# Reading an antibody interface on ORF076, swap by swap

A tyrosine in a loop of the target protein ORF076 marks the middle of an unusually varied patch of surface. Glutamates precede it in the chain, and a pair of phenylalanines and several arginines belong to the same site. The binder is an antibody Fv, the paired variable domains of a heavy and a light chain.

Target sequence: MPIMLYYLNSEPRGNNYEVHSEECEYLPSSSHREFLGAFYDCQEAVQKAKNLHPSFKIDGCFFCSRDCHQF

Starting binder: VH: QVQLKQSGAELVRPGASVKLSCKASGYDSDSRHINWLKKRPGQGLEWIARINTHTGTVYYNENFKDKATLTAEKSSSNVYMQLSSLTSEDSAVYFCARLILYDGYLDIKPTSVWGTGTTVTVSS VL: DIVMTQSQKFMSTSGGDRVSITCKTSQNVGGFLAWFQQKPGQSPKLLIYSASNRYTGVSDRFTGSGSGTEFIFTISYAQSEDLADYFCHQFYNNPRTFGAGTKLELK

The two are predicted to dock like this:
């Protein structure tokens, strides 16, 4: 699996913050996202987001990170 | 406002190739995806592929992987679809479209913008 | 591939009546379904997204309902400008797929 860039929504949806890959159809504009890094999968990106924001409820985007989508 | 302008009708011979264009502008987010679709009379629309015009990455319908090739030219804001080894089955109206059909994420608004379509006629 | 089935290919209206079109999917698509209208010589027009939400500028005469594998599109008060082809579309999984359409005709 190739490494992809991942981002986190800057604003929550309800209580959730969503992880998106760079190829996501629903990638927020640059002013509404935080760069997480380059990862092999969404699991690594979610873990990075949790480390950066321990109080956030982190989810994967249904469309680009479905394996990490729980809420 | 997103706008999509498509090239004109094509009359081509079997076995030839044709390259259709779609000029895309005014994207509503940093996501820059354009879909290509095929419509034949009496049949449903068929999704051919989607291209991220920023990265050039293409996601093909497997049924079209050997028929269609999508490319993007950033300098002109053009997206192209080449259809190869044309047969009568390829005679259709081809659309490019910006389709965002989910509004569950912040900063994302539903969008449905279609080009006017390009008629391809393959005649013997 | 997710097969989208619209059992009626044609429907007739005398005007002013309620018209309902059913779309069945071969797999659960949740709420990730849209309804389009297409008139001859024109590009498709989005009417309903996410199963039940009206797109901007769409008349409240058009409604969508359902989830999972069965969806219904309804015109509460059919008018002459509603004579068109109507088709459902799933965006749950790739490849994205469409129904074959239901043509609404004047009786």

Residues are numbered sequentially along each chain, not by an antibody convention. Every structure and outcome here is a computed prediction, and none has been checked at the bench. Each design is built from, and compared with, the best one so far, called the reference.

At the start, the heavy-chain loop CDR-H2 meets target Glu23, while heavy-chain Arg50 and light-chain Arg96 form salt bridges with target Glu25. CDR-H3 spreads across target Tyr26 and its surroundings, and the light chain covers target Phe62, Phe63 and Arg66.

## 1. Heavy-chain Tyr59His + Tyr105Phe + Leu106Pro

This design is predicted to bind better than the starting antibody. In CDR-H2, His59 only grazes target Glu23, to which the tyrosine was hydrogen-bonded. In CDR-H3, Phe105 gives up a hydrogen bond to the backbone of target Phe62 but keeps the ring's contacts with target Arg13, Glu18, His20, Tyr26, Cys61 and Phe63. Pro106 touches target Glu11, as the leucine did, and also reaches Arg13.

The gain comes despite lost hydrogen bonds, including one from the backbone of heavy-chain Tyr102 to target Tyr26. Perhaps the site needs only the ring at 105, or proline usefully stiffens the loop, but the effects cannot be separated. All three swaps enter the reference.

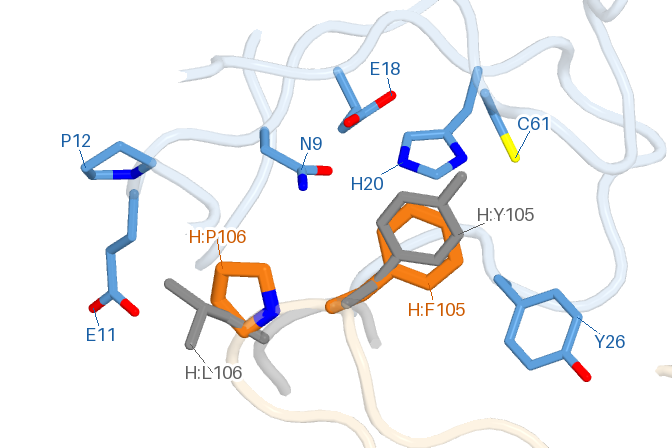
Heavy-chain Tyr105Phe and Leu106Pro near target Glu11, Glu18, His20, Tyr26 and Cys61, with old side chains in gray, new ones in orange and target residues in blue. The close-ups each come from a single predicted structure, whose polar contacts are dashed; the text counts only contacts that most of the models share.

## 2. Heavy-chain Ile100Trp + light-chain Phe91Leu

The pair makes a poorer predicted binder and is dropped. Trp100, in CDR-H3, extends the isoleucine's contact with target Tyr26 to Leu27, while Leu91, in CDR-L3, still meets target Phe63. The larger changes lie further along CDR-H3: Tyr102 gains hydrogen bonds to target Arg13 and Glu18, but Phe105 leaves target His20, Tyr26 and Cys61. The bulky indole may displace the loop, trading well-seated aromatic packing for less valuable polar contacts.

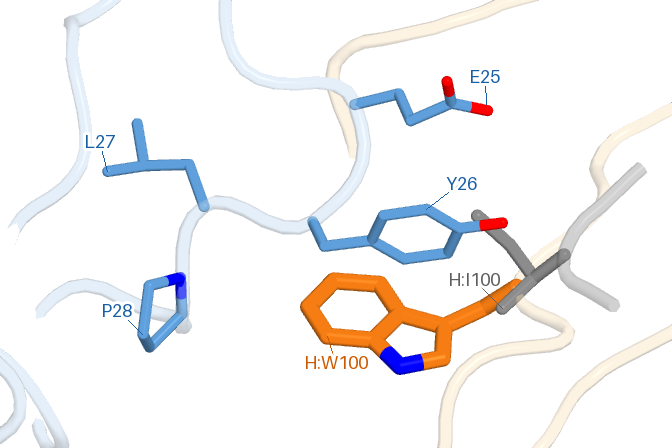
Heavy-chain Ile100Trp beside target Glu25, Tyr26, Leu27 and Pro28.

## 3. Heavy-chain Arg32Glu

Predicted binding is about the same, so the arginine stays. In CDR-H1 it lies close to target Arg33, a pairing of like charges. Glutamate removes that pairing but finds no lasting partner, and neighboring heavy-chain His33 loses a hydrogen bond to the backbone of target Glu23. The repulsion may be mild to begin with, or its relief may be offset by that loss.

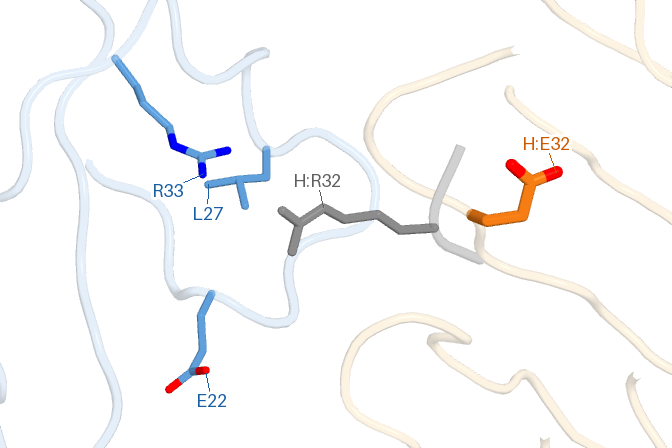
Heavy-chain Arg32Glu with target Glu22, Leu27 and Arg33.

## 4. Heavy-chain Asp30Arg + Asp107Ser + light-chain Phe32Trp

This combination is predicted to bind worse and is set aside. Arg30, in CDR-H1, abandons the aspartate's contact with target Ser29. Ser107, in CDR-H3, remains against target His32 and adds a hydrogen bond to it. Trp32, in CDR-L1, covers target Phe62 and Phe63 just as phenylalanine does.

Losing two acidic side chains and adding a basic one may be unwelcome near target His32 and Arg33, or the tryptophan may be too large. The contacts do not settle which.

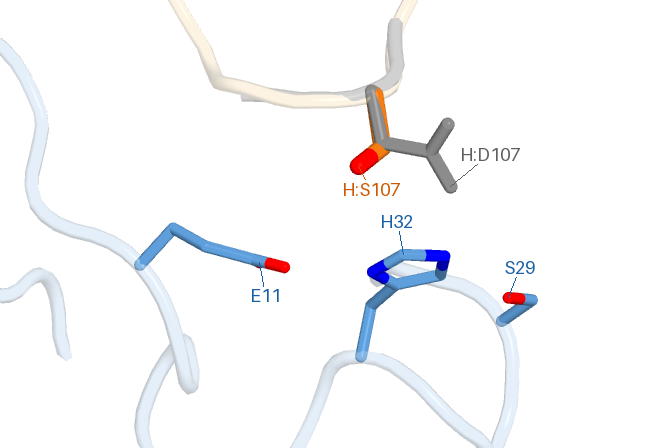
Heavy-chain Asp107Ser among target Glu11, Ser29 and His32.

## 5. Light-chain Phe32Val

On its own, this swap gives a better predicted binder, and it is carried forward. Valine keeps the contact with target Phe63 but lets go of Phe62, and heavy-chain Phe105 no longer touches target Glu18. Since contacts only disappear, they do not explain the gain. One plausible inference is that a compact hydrophobic side chain fits beside the target's rings more comfortably than another ring does.

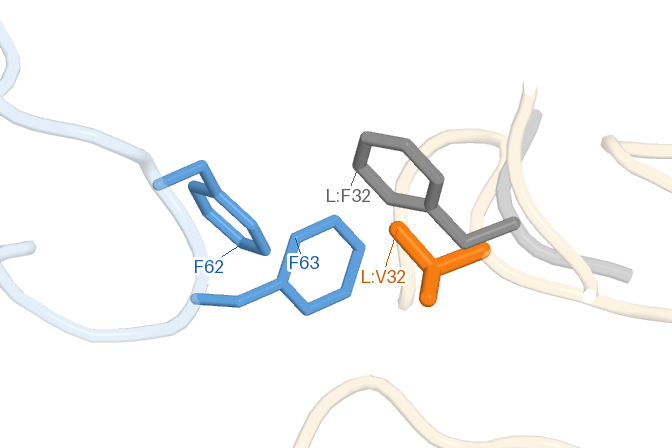
Light-chain Phe32Val next to target Phe62 and Phe63.

## 6. Heavy-chain Asp103Asn + Gly104Ser + Asp107Glu

These CDR-H3 swaps are predicted to bind worse than the reference, which stands. The backbone hydrogen bond to target Arg13 moves from position 103 to Ser104, which also touches target Tyr26. Glu107 stays against target His32 but loses the aspartate's hydrogen bonds to target Ser29, and its longer side chain brings a negative charge near target Glu11.

Heavy-chain Leu101 and Tyr102 gain backbone hydrogen bonds to target Tyr26, yet Phe105 shifts toward target Asn9 and away from His20, Tyr26 and Cys61. As in design 2, new polar contacts apparently fail to pay for unseating that ring.

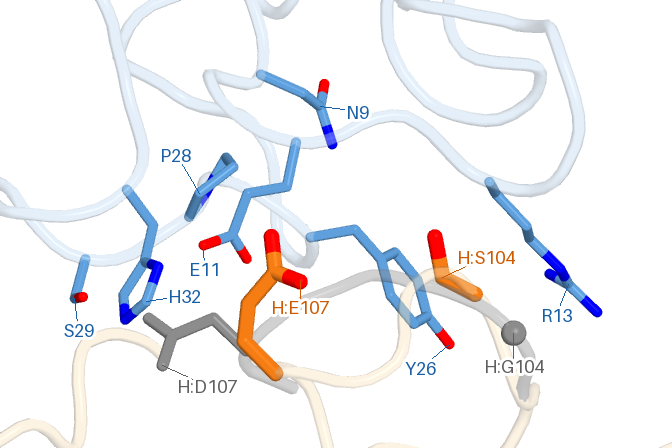
Heavy-chain Asp107Glu and Gly104Ser with target Glu11, Arg13, Tyr26, Ser29 and His32.

## 7. Heavy-chain Ile100Phe + light-chain Val32Glu + Tyr92Lys

The result is a far poorer predicted binder, and none of its swaps is kept. The complex cannot be modelled reliably, so only the old contacts can guide us. Ile100 rests against target Glu25 and Tyr26, Val32 against Phe63, and Tyr92 against Phe62, with its backbone hydrogen-bonded to target Arg66. Placing charges beside the two phenylalanines probably carries a cost in shedding water, and the ring at 100 may add crowding.

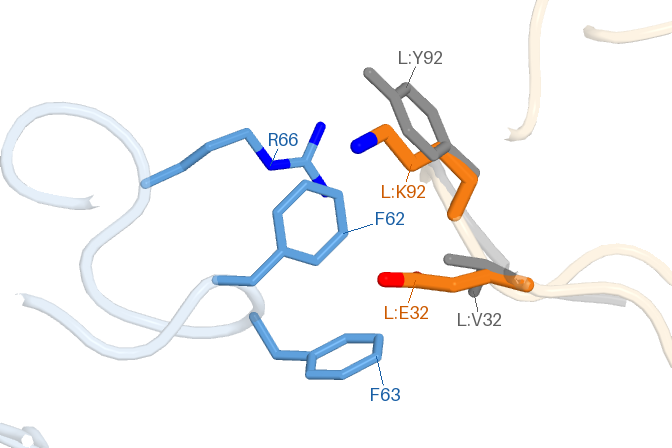
Light-chain Tyr92Lys and Val32Glu, laid onto the reference pose, near target Phe62, Phe63 and Arg66.

## 8. Heavy-chain Ile100Met + Gly104Leu

This design is predicted to bind far worse and is discarded. Met100 keeps target Tyr26 but loses Glu25. Where glycine only skims target Arg13, Leu104 lies against Arg13, Tyr26 and Phe63. Meanwhile heavy-chain Phe105 loses target Tyr26, Cys61 and Phe63. The leucine appears to take over part of its neighbor's place, suggesting that glycine is useful because it leaves room, though the methionine may share the blame.

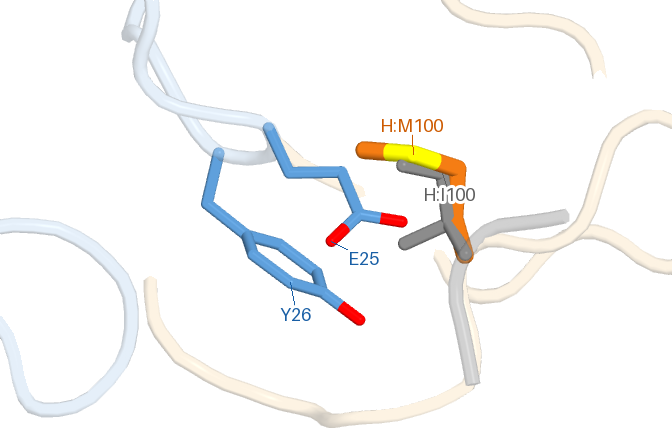
Heavy-chain Ile100Met beside target Glu25 and Tyr26.

## 9. Heavy-chain Asp103Leu

The single swap yields a poorer predicted binder, so aspartate remains. The backbone hydrogen bond from position 103 to target Arg13 disappears, and leucine makes no consistent contact in return. Light-chain Val32 picks up target Phe62, without rescuing the design. Because the lost bond belongs to the backbone, the aspartate side chain probably acts indirectly, by shaping CDR-H3 or offering a favorable charge in the arginine's vicinity.

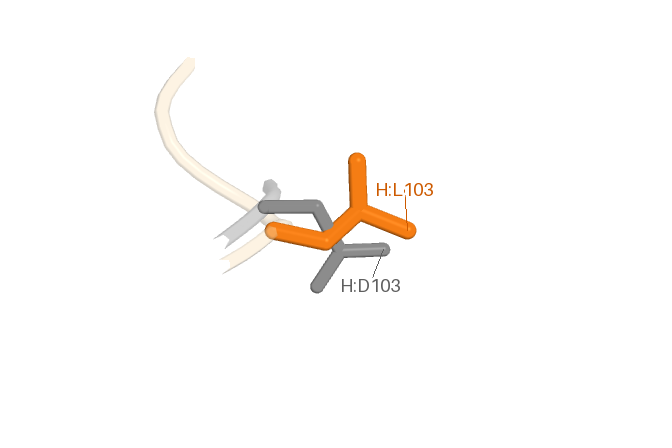
Heavy-chain Asp103Leu, with no target residue close enough to be drawn.

## 10. Light-chain Phe91Glu + Tyr92His

Together these CDR-L3 swaps are predicted to bind worse, and the reference is unchanged. His92 preserves both the contact with target Phe62 and the backbone hydrogen bond to target Arg66. Glu91, however, gives up target Phe63 and sits near the like charge of target Glu25, making it the likelier cause. CDR-H3 gains backbone hydrogen bonds to target Tyr26 and Arg13, while heavy-chain His33 loses one to the backbone of target Cys24.

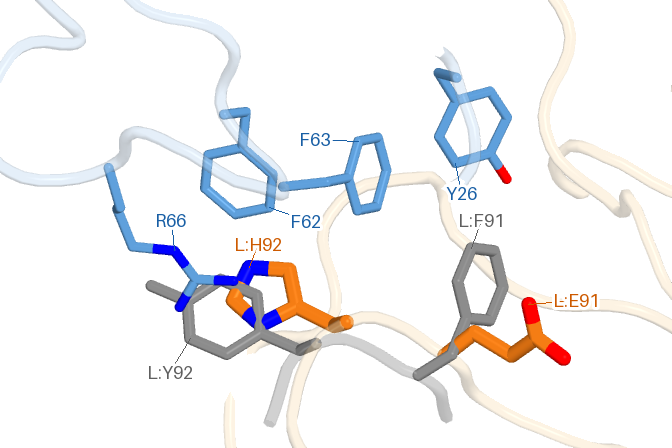
Light-chain Tyr92His and Phe91Glu with target Tyr26, Phe62, Phe63 and Arg66.

## 11. Heavy-chain Pro106Val + light-chain Phe91Arg

This design is predicted to bind about as well as the reference and does not replace it. Arg91 exchanges the contact with target Phe63 for a salt bridge to target Glu25. Val106 only brushes target Asn9, Glu11 and Pro28, whereas proline sits against Glu11 and Arg13. Heavy-chain His59 gains a hydrogen bond to target Glu23, but Thr55 loosens from Glu23 and Phe105 from target Cys61.

Gains and losses may cancel. Read alongside design 10, this suggests that light-chain position 91 accepts a positive charge more readily than a negative one.

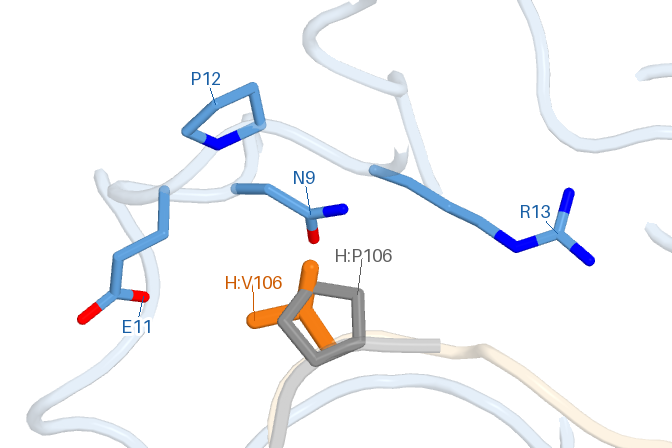
Heavy-chain Pro106Val near target Asn9, Glu11, Pro12 and Arg13.

## 12. Heavy-chain Ile100Pro + Pro106Asp + Ile108Tyr

The design is a much poorer predicted binder and goes no further. No trustworthy binding arrangement emerges. In the reference, both isoleucines touch target Tyr26, and Pro106 meets target Glu11 and Arg13. Removing one proline and introducing another could reshape CDR-H3, while Asp106 might repel target Glu11 and Tyr108 might crowd target Tyr26. Any of these could be responsible.

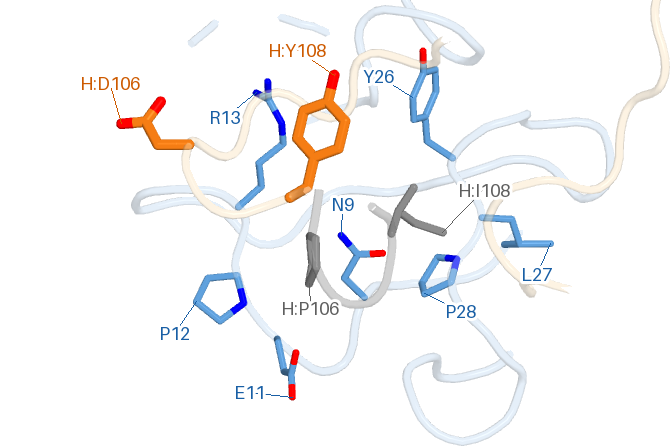
Heavy-chain Pro106Asp and Ile108Tyr, laid onto the reference pose, near target Glu11, Arg13, Tyr26 and Pro28.

## 13. Heavy-chain Thr57Asn + light-chain Gly31Asp

This pair is predicted to bind better and becomes part of the reference. Asn57, in CDR-H2, touches and hydrogen-bonds to target Glu23 as threonine did, and nearby heavy-chain Asn52 gains a hydrogen bond to the backbone of target Glu22. Position 31, in CDR-L1, has no persistent target contact before or after. A better-settled CDR-H2 is a reasonable explanation, but an indirect effect of Asp31 cannot be excluded.

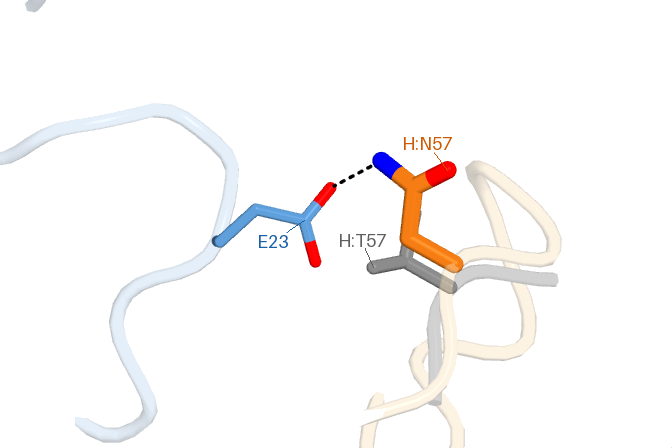
Heavy-chain Thr57Asn beside target Glu23.

## 14. Heavy-chain Asn52Gly + Ile100Tyr

These swaps make a far poorer predicted binder, and both are rejected. Tyr100 keeps the isoleucine's contacts with target Glu25 and Tyr26. Gly52 loses the asparagine's hydrogen bonds to target Glu23 and the Glu22 backbone. The loss spreads: heavy-chain Thr55 no longer hydrogen-bonds to Glu23, and His33 releases target Cys24. New backbone bonds from CDR-H3 to target Tyr26 and Arg13 do not compensate. Asn52 seems to organize this polar network, although the tyrosine may also contribute to the decline.

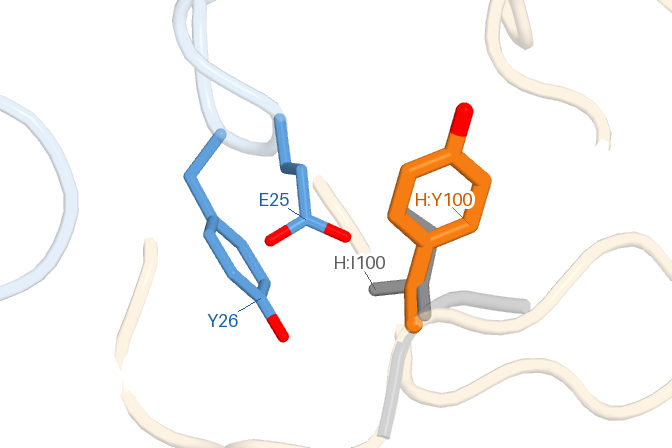
Heavy-chain Ile100Tyr against target Glu25 and Tyr26.

## 15. Heavy-chain Arg50Asn

With this swap the antibody is predicted to bind worse, so arginine is retained. The short, neutral asparagine scarcely reaches target Glu25, and the salt bridge from this CDR-H2 position is gone. CDR-H1 rearranges its contacts: Asp30 pairs with target Arg33 and Ser31 bonds to the backbone of target Glu25, while His33 leaves target Cys24. Those new interactions appear to be worth less than a long, positive side chain against Glu25.

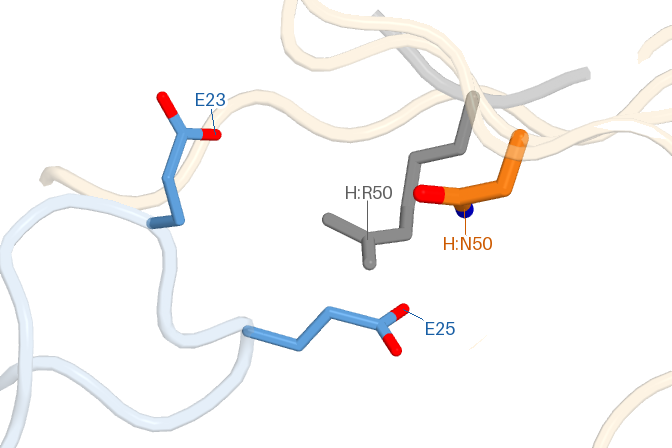
Heavy-chain Arg50Asn with target Glu23 and Glu25.

## The best design

Design 13 is the best overall. It is predicted to bind far better than the starting antibody, and its interface is modelled with confidence. It carries heavy-chain Thr57Asn + Tyr59His + Tyr105Phe + Leu106Pro and light-chain Gly31Asp + Phe32Val.

Final binder: VH: QVQLKQSGAELVRPGASVKLSCKASGYDSDSRHINWLKKRPGQGLEWIARINTHTGNVHYNENFKDKATLTAEKSSSNVYMQLSSLTSEDSAVYFCARLILYDGFPDIKPTSVWGTGTTVTVSS VL: DIVMTQSQKFMSTSGGDRVSITCKTSQNVGDVLAWFQQKPGQSPKLLIYSASNRYTGVSDRFTGSGSGTEFIFTISYAQSEDLADYFCHQFYNNPRTFGAGTKLELK

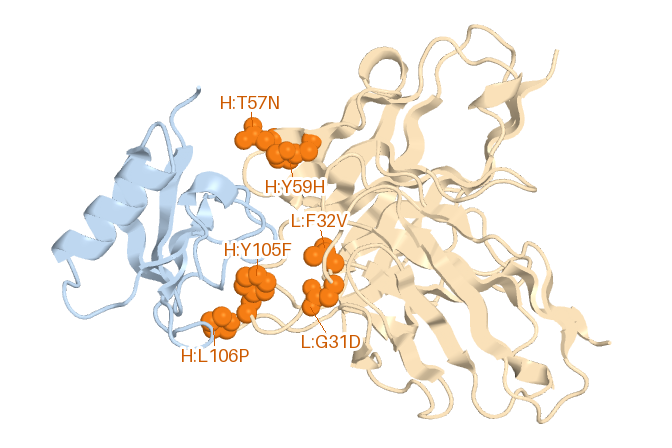
The whole final complex, with the target in pale blue, the binder in pale orange and side chains that differ from the start as orange spheres.

## What ORF076 wants from a binder

Along the target's acidic loop, the predictions favor hydrogen-bond donors and positive charge. Heavy-chain Asn52, Thr55 and Asn57 surround target Glu23, while heavy-chain Arg50 and light-chain Arg96 pair with target Glu25. Removing Arg50 is unfavorable even as a single swap.

Around target Tyr26, they favor an aromatic ring at heavy-chain 105, reaching target His20, Cys61 and Phe63, with glycine at 104 and proline at 106. Heavy-chain Tyr102, Ile100 and Ile108 complete the packing. Every design that replaces Ile100 fares worse, though always alongside other swaps. The predictions also favor aspartate at heavy-chain 103 and, less certainly, at 107, where it bonds to target Ser29.

At target Phe62 and Phe63, the favored surface is hydrophobic, with a compact valine at light-chain 32 and rings at 91 and 92. The Tyr92 backbone and light-chain Asn93 hold target Arg66.

The predictions argue against acidic side chains near target Glu25 or Glu11, charges at light-chain 32 and 92, and CDR-H3 changes that unseat Phe105, even when they bring new hydrogen bonds.